Notebook: a nanobody against the ribosomal protein uL13

The target is uL13, a protein of the large ribosomal subunit, here from the Microgenomates group; the chain used may be only one domain of it. The binder is a nanobody of 123 residues, numbered straight along its chain rather than by an antibody scheme.

Target sequence: MITKLSDIKHDKHTLDAKDVVLGRLATRAATLLVGKSKPYFTRHLDCGDFVTVSSAAGVKITGNKEAKKTYTRYSGYPGGLKKTTLKTLKASNPTKVIYNAISGMLPDNKLKKFWLARLKIEN
Starting nanobody: QVQLQESGGGLVQAGSSLRLACAATGSTDSIRLMGWYRQAPGKQRGMVAIIVNNIYIDYADSVKGRFTISRDNAKNTVYLQMNSLKPEDTATYYCHALAIYEYGYTAEDYHYWGQGTQVTVSS

Modelled complex:
């Protein structure tokens, strides 16, 4: 099957994050963003969909490893970088938590920036 | 309906620094990705640095560790700090934005480009 650009449709999806485990949510969002479930899927063409994640603050973090995972960020203070736990980051910025989880599930290729541009996360 | 204006290009000696700026006006709330591309004479236009949703940043391998992209959302301006410039960095630098417009049940991607700013690095 040869996929033409005219065959590709970028559908819209909404995923409710409330009471959903972060890893499960991220896997489903990534699958939709890449477009792997489509019958015309091909790796070299952008087949992905628009994904909106709602209720970001309600996402569940399970397992001790996920609660202990740390993120490095630049603070505005002298002395540079700070580490923030996943649990702490979820409390302050659940949107970034979900974004980072989804981004980590996406292949590192030229299309990743377009997949991420179609991702919208709301509280 | 996004307009992009680059500034900060010029002629410098190898080892010098420059800071490029790209100001976006118009429907700026729709912008999901901004970045810098460059085109040297006889070469194709290539990605230099991108920032997606103010979270995901990527660089071309040839500029990692020397260039830094940042975005000031209050001013809708993206910056490229270019350190340790080399003659091979000589190119026209273009600002790029990807905007997504939602129309009820659909969404559309639009790519916008600036007119370019020349960076020339002499040995």
């Amino acid at each position: 099957m040869i996929t033409k650009l005219s065959d590709i449709k970028h559908d819209k999806h909404t995923l409710d994050a409330k009471d959903v485990v972060l890893g499960r949510l991220a896997t489903r969002a990534a699958t939709l963003l890449v477009g792997k479930s489509k019958p015309y899927f091909t790796r070299h063409l952008d087949c992905g969909d628009f994904v909106t994640v709602s209720s970001a603050a309600g996402v569940k973090i399970t397992g001790n490893k996920e609660a202990k995972k740390t993120y490095t960020r630049y603070s505005g203070y002298p002395g540079g970088l700070k580490k923030t736990t996943l649990k702490t980051l979820k409390a302050s910025n659940p949107t970034k938590v979900i974004y980072n989880a989804i981004s980590g599930m996406l292949p590192d290729n030229k299309l990743k920036k377009f997949w991420l541009a179609r991702l919208k996360i709301e509280n | 309906q996004v307009q992009l204006q680059e500034s900060g290009g010029g002629l410098v000696q190898a080892g010098s620094s420059l800071r490029l700026a790209c100001a976006a006006t118009g429907s700026t709330d729709s912008i999901r990705l901004m970045g810098w591309y460059r085109q040297a004479p006889g070469k194709q236009r290539g990605m230099v640095a991108i920032i997606v949703n103010n979270i995901y940043i990527d660089y071309a391998d040839s500029v990692k560790g020397r260039f830094t992209i940042s975005r000031d959302n209050a001013k809708n301006t993206v910056y490229l700090q270019m350190n340790s410039l080399k003659p091979e960095d000589t190119a026209t630098y273009y600002c790029h934005a990807l905007a997504i417009y939602e129309y009820g049940y659909t969404a559309e991607d639009y790519h916008y480009w600036g007119q370019g700013t020349q960076v020339t690095v002499s040995s």

Every structure here is modelled and every change in binding is a computed prediction; none of it has been tested at the bench.

The target's site is strongly basic, with K12, K112, K113, R118 and K120, but it also has greasy or aromatic patches at F50, Y99, F114, L116 and A117. In the starting model, the binder's CDR1 places R32 against A117, with a side-chain hydrogen bond to that residue's backbone, and L33 against K113. In CDR2, I50 and V52 cover K113, V52 also reaches L116 and A117, and N53, I55 and Y56 gather around Y99. In CDR3, L98 and H111 lie on F114, I100 and A107 meet F50, E102 forms salt bridges with K12 and K120, and D109 forms one with R118. This design is the first incumbent. Each mutant carries two replacements, so an outcome belongs to the pair.

The first mutant combines Y56E and I100R. Y56 rests on the target's Y99, K112 and L116; I100 sits on F50, A117 and R118. The Y56E/I100R mutant should bind the target less avidly than the incumbent, which stays. The model gives no reliable placement for either new side chain. A likely reason is that R100 brings positive charge close to the target's R118.

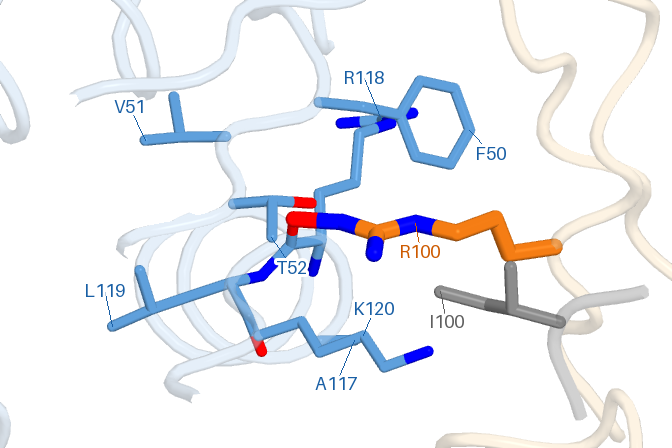
Close-up of I100R, with the old side chain in gray, the new one in orange and target residues including F50, A117 and R118 in blue. The close-ups each come from a single predicted structure, whose polar contacts are dashed; only those that persist from model to model count as bonds in the text.

The next mutant pairs I55F with Y56Q. Both old residues touch the target's Y99, and Y56 also covers K112 and L116. I55F/Y56Q binding outlook: likely negative, by prediction, so the incumbent is kept. Neither new contact can be read with confidence. Perhaps Q56, having no ring, covers Y99 less well.

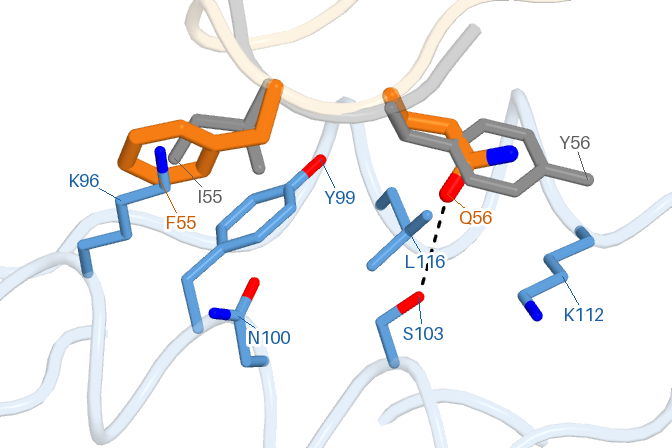
Close-up of Y56Q and I55F beside the target's Y99, K112 and L116.

Y56Q returns, now with E102Q. E102 is the acid that bridges the target's K12 and K120. Seemingly, this mutant's predicted affinity for the target is lower than the incumbent's, and nothing is carried forward. The new poses are uncertain, but glutamine has no charge, so the salt bridges cannot survive E102Q; that probably contributes.

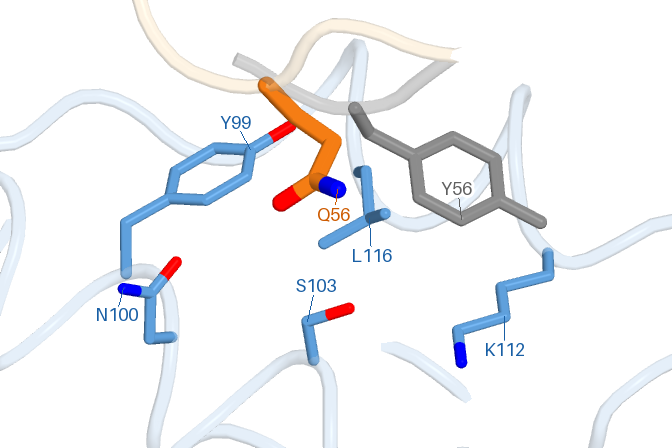
Close-up of Y56Q with the target's Y99, K112 and L116.

L33K and I100F come next. L33 lies against the target's K113, and I100 against F50, A117 and R118. The modelled interface with the target is plausibly less stable after these replacements, and the incumbent stands. Where the new side chains settle is unclear. K33 would put one positive charge near another, at K113, which is a plausible cost.

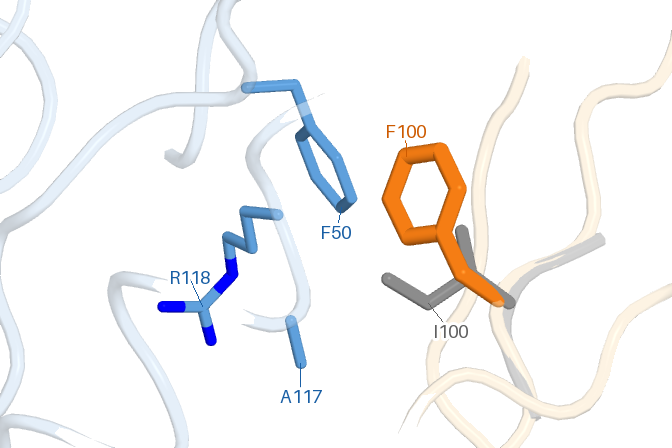
Close-up of I100F laid onto the earlier design's pose, with the target's F50, A117 and R118.

The following mutant carries R32F and Y105S. R32 holds the backbone of the target's A117 through its side chain, though its charge also sits near K120; Y105 makes only marginal contact with K12. Swapping in R32F and Y105S is predicted to leave a weaker binder of the target, so the incumbent remains. The new positions are not dependable. Phenylalanine's side chain cannot hydrogen-bond, so the link to A117 is presumably lost.

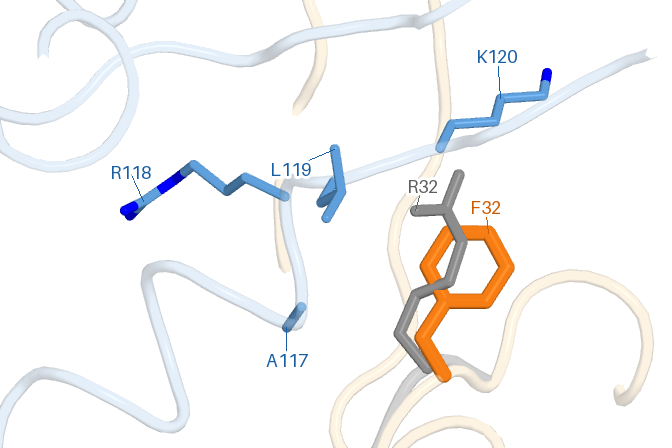
Close-up of R32F laid onto the earlier design's pose, with the target's A117 and K120.

G104Q and D109M are tried together. G104 makes a backbone hydrogen bond to the target's K12, and D109 a salt bridge with R118. The predicted outcome of G104Q and D109M is a gain in binding to the target, and the mutant becomes the incumbent. M109 now lies on F50 and R118. Q104 has little contact with K12, while the neighboring Y103 takes up a backbone hydrogen bond to it. Methionine's greasy chain may suit F50 better than an acid does, though the pair is not separated.

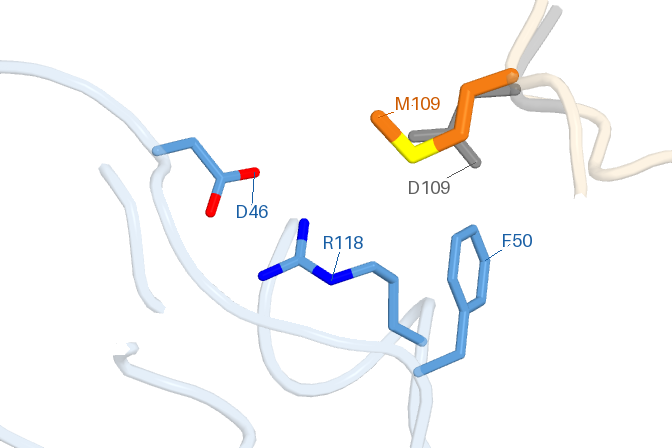
Close-up of D109M with the target's D46, F50 and R118.

On this new incumbent, V52A is combined with Y56H. V52 fills in against the target's K113, L116 and A117; Y56 still covers Y99, K112 and L116. The V52A/Y56H mutant should bind the target far less avidly than the incumbent, by prediction, and is dropped. No trustworthy new contacts emerge. Both replacements are smaller than the originals, so lost greasy coverage is a fair guess.

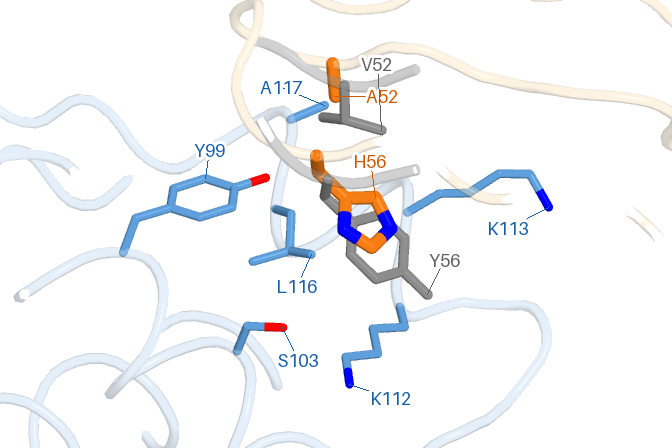
Close-up of Y56H and V52A near the target's Y99, K113, L116 and A117.

Y56T arrives with Y105K. Y56 has the same three partners, and Y105 is still at the fringe of K12. Y56T/Y105K binding outlook: likely negative, by prediction; the incumbent holds. This time the pose is readable. T56 hydrogen-bonds to the target's Y99 and touches L116, but K112 is no longer covered, and the binder's N53 loses a hydrogen bond to the backbone of L119. K105 remains at the fringe. Threonine is probably too small to replace tyrosine's broad ring.

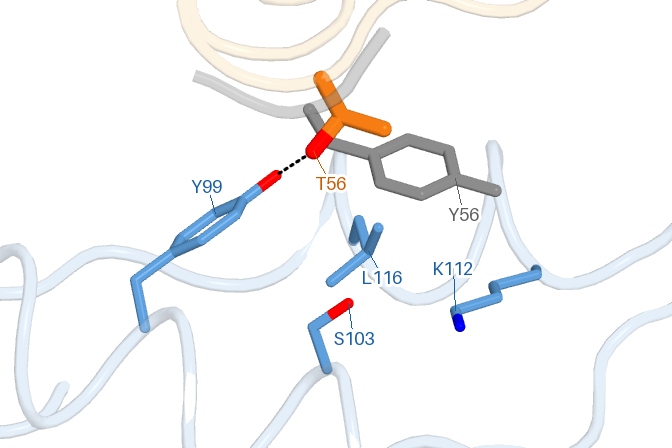
Close-up of Y56T with the target's Y99, K112 and L116.

R32M and A107F follow. R32 rests on the target's A117, with its charge near K120, and A107 sits against F50. Seemingly, the mutant's predicted affinity is much lower than the incumbent's, and neither replacement is kept. The model does not settle on new contacts. The much larger F107 may not fit where alanine meets F50.

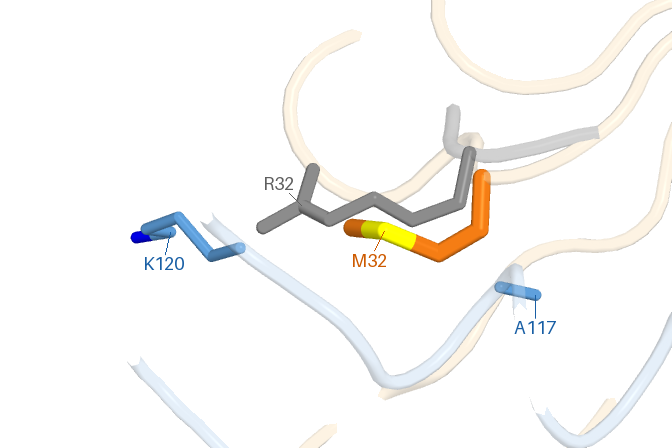
Close-up of R32M with the target's A117 and K120.

L33F is paired with Y103S. L33 covers the target's K113, while Y103 supplies the backbone hydrogen bond to K12. The modelled interface is plausibly less stable after L33F and Y103S, so the incumbent carries on. The new contacts are unresolved, and the old ones do not show which replacement matters.

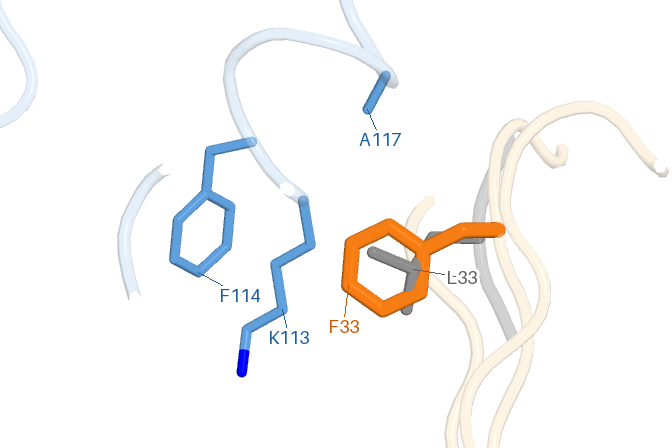
Close-up of L33F with the target's K113, F114 and A117.

N53S and Y103T are introduced next. N53 touches the target's Y99 and hydrogen-bonds through its side chain to the backbones of L116 and L119; Y103 keeps its backbone link to K12. Swapping in N53S and Y103T is predicted to leave a stronger binder of the target, and both go forward in a new incumbent. S53 still touches Y99 but loses the two backbone hydrogen bonds, and T103 keeps the link to K12. These contacts do not explain the gain.

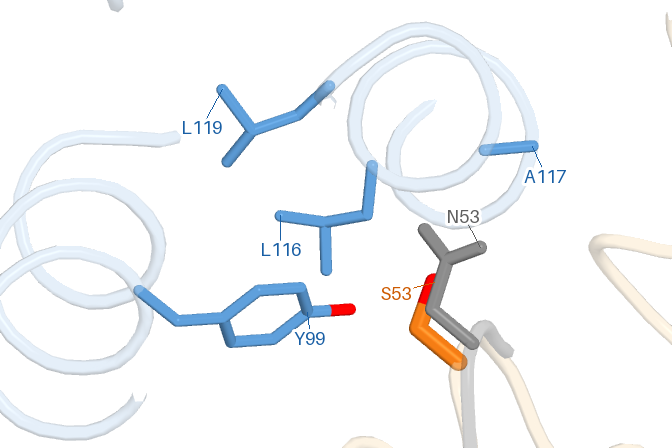
Close-up of N53S with the target's Y99, L116 and L119.

Y56K is tried with Y105K. Y56 continues to cover the target's Y99, K112 and L116, and Y105 barely meets K12. The predicted outcome of Y56K and Y105K is a large loss of binding to the target; the incumbent is unchanged. Neither lysine has a confident position. Both add positive charge beside target lysines, which likely repels.

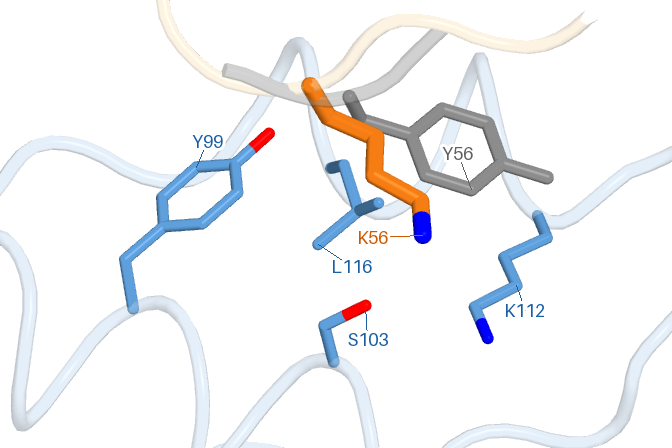
Close-up of Y56K with the target's Y99, K112 and L116.

L98I and A99V are neighbors in CDR3. L98 rests on the target's F114, whereas A99 has no steady contact with the target. The L98I/A99V mutant should bind the target far more avidly than the incumbent, by prediction, and replaces it. I98 reaches A117 as well as F114, V99 still has no steady contact, and R32 gains a hydrogen bond to the backbone of L119 while moving away from K120. V52 gives up K113 and I100 gives up R118. The branched I98 may simply fit between F114 and A117, but A99V has not been tested apart from it.

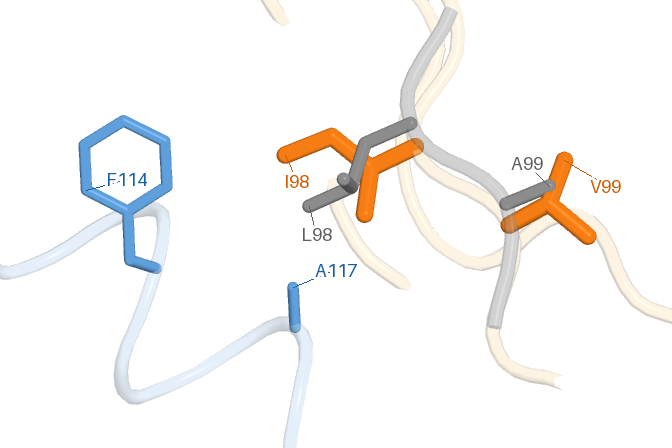
Close-up of L98I and A99V with the target's F114 and A117.

T103E and M109W are set into this incumbent. T103 gives the backbone hydrogen bond to the target's K12; M109 lies on F114 and R118. T103E/M109W binding outlook: likely strongly negative, by prediction, and the incumbent stays. Yet E103 keeps its link to K12, and W109 touches F50, F114, A117 and R118, more than methionine did. The contacts do not account for the loss.

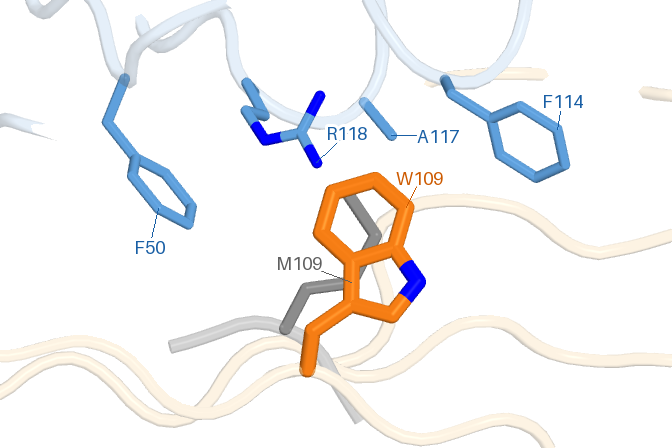
Close-up of M109W with the target's F50, F114, A117 and R118.

S53R and Y56D come together. S53 touches the target's Y99, and Y56 spans Y99, K112 and L116. Seemingly, this mutant's predicted affinity is far lower than the incumbent's, so it is set aside. D56 holds only Y99, R53 hovers near K120, V52 leaves L116 and A117, and R32 drops its bond to L119 and moves back against K120. I55 does gain a backbone hydrogen bond to K96. Crowding positive charge around K120 probably hurts.

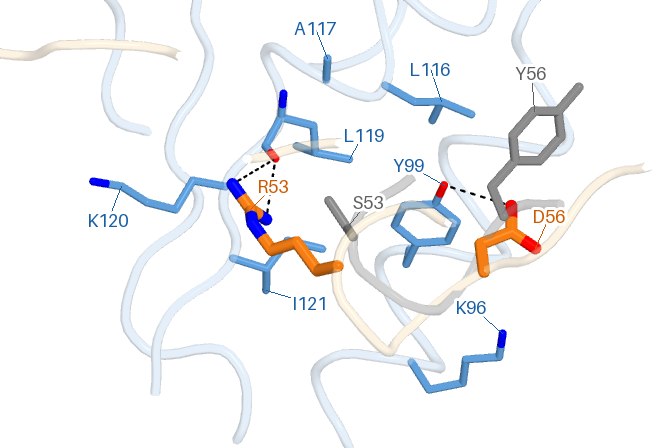
Close-up of Y56D and S53R with the target's Y99, L116, A117 and K120.

R32M is now joined by E108V. R32 hydrogen-bonds to the backbones of the target's A117 and L119; E108 only grazes F50. The modelled interface is plausibly far less stable after R32M and E108V, and the incumbent is retained. No dependable new contacts appear. Methionine cannot supply arginine's hydrogen bonds, a likely part of the loss.

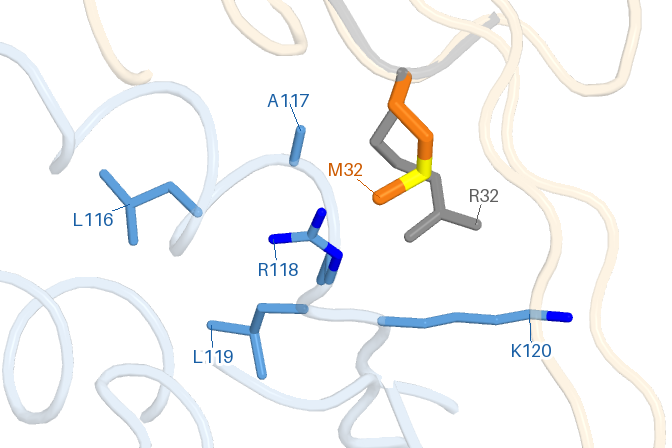
Close-up of R32M laid onto the earlier design's pose, with the target's A117, L119 and K120.

The overall best is therefore the L98I/A99V mutant, which also carries G104Q, D109M, N53S and Y103T. It is predicted to bind far better than the starting nanobody.

Final nanobody: QVQLQESGGGLVQAGSSLRLACAATGSTDSIRLMGWYRQAPGKQRGMVAIIVSNIYIDYADSVKGRFTISRDNAKNTVYLQMNSLKPEDTATYYCHAIVIYETQYTAEMYHYWGQGTQVTVSS

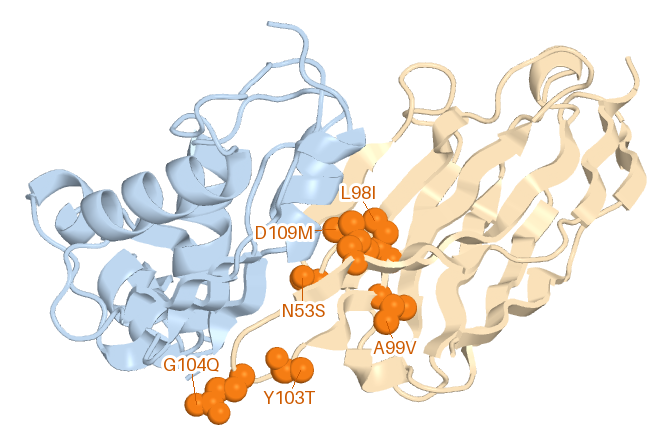
The whole final complex, target in pale blue and binder in pale orange, with the side chains that differ from the start as orange spheres.

What this target wants, as far as the predictions go, is a greasy and aromatic surface held in place by a few well-placed polar groups. Position 56 favors tyrosine: acids, glutamine, histidine, threonine and lysine all accompany losses, though always beside a second replacement. Position 32 favors arginine, whose side chain can hold the backbones of A117 and L119; phenylalanine and methionine both coincide with losses. An acid at 102 suits K12 and K120. Positions 33, 52 and 100 favor the original leucine, valine and isoleucine, and 107 a small alanine. Isoleucine at 98 and methionine at 109 look favorable, each with its partner's share unsettled, and tryptophan at 109 is doubtful. Serine at 53 is tolerated in a better design. At 103 the backbone bond to K12 outlasts a change of side chain, so the best residue there stays open. The main thing to avoid is new positive charge near the target's lysines and R118: every mutant that adds it is predicted to be weaker.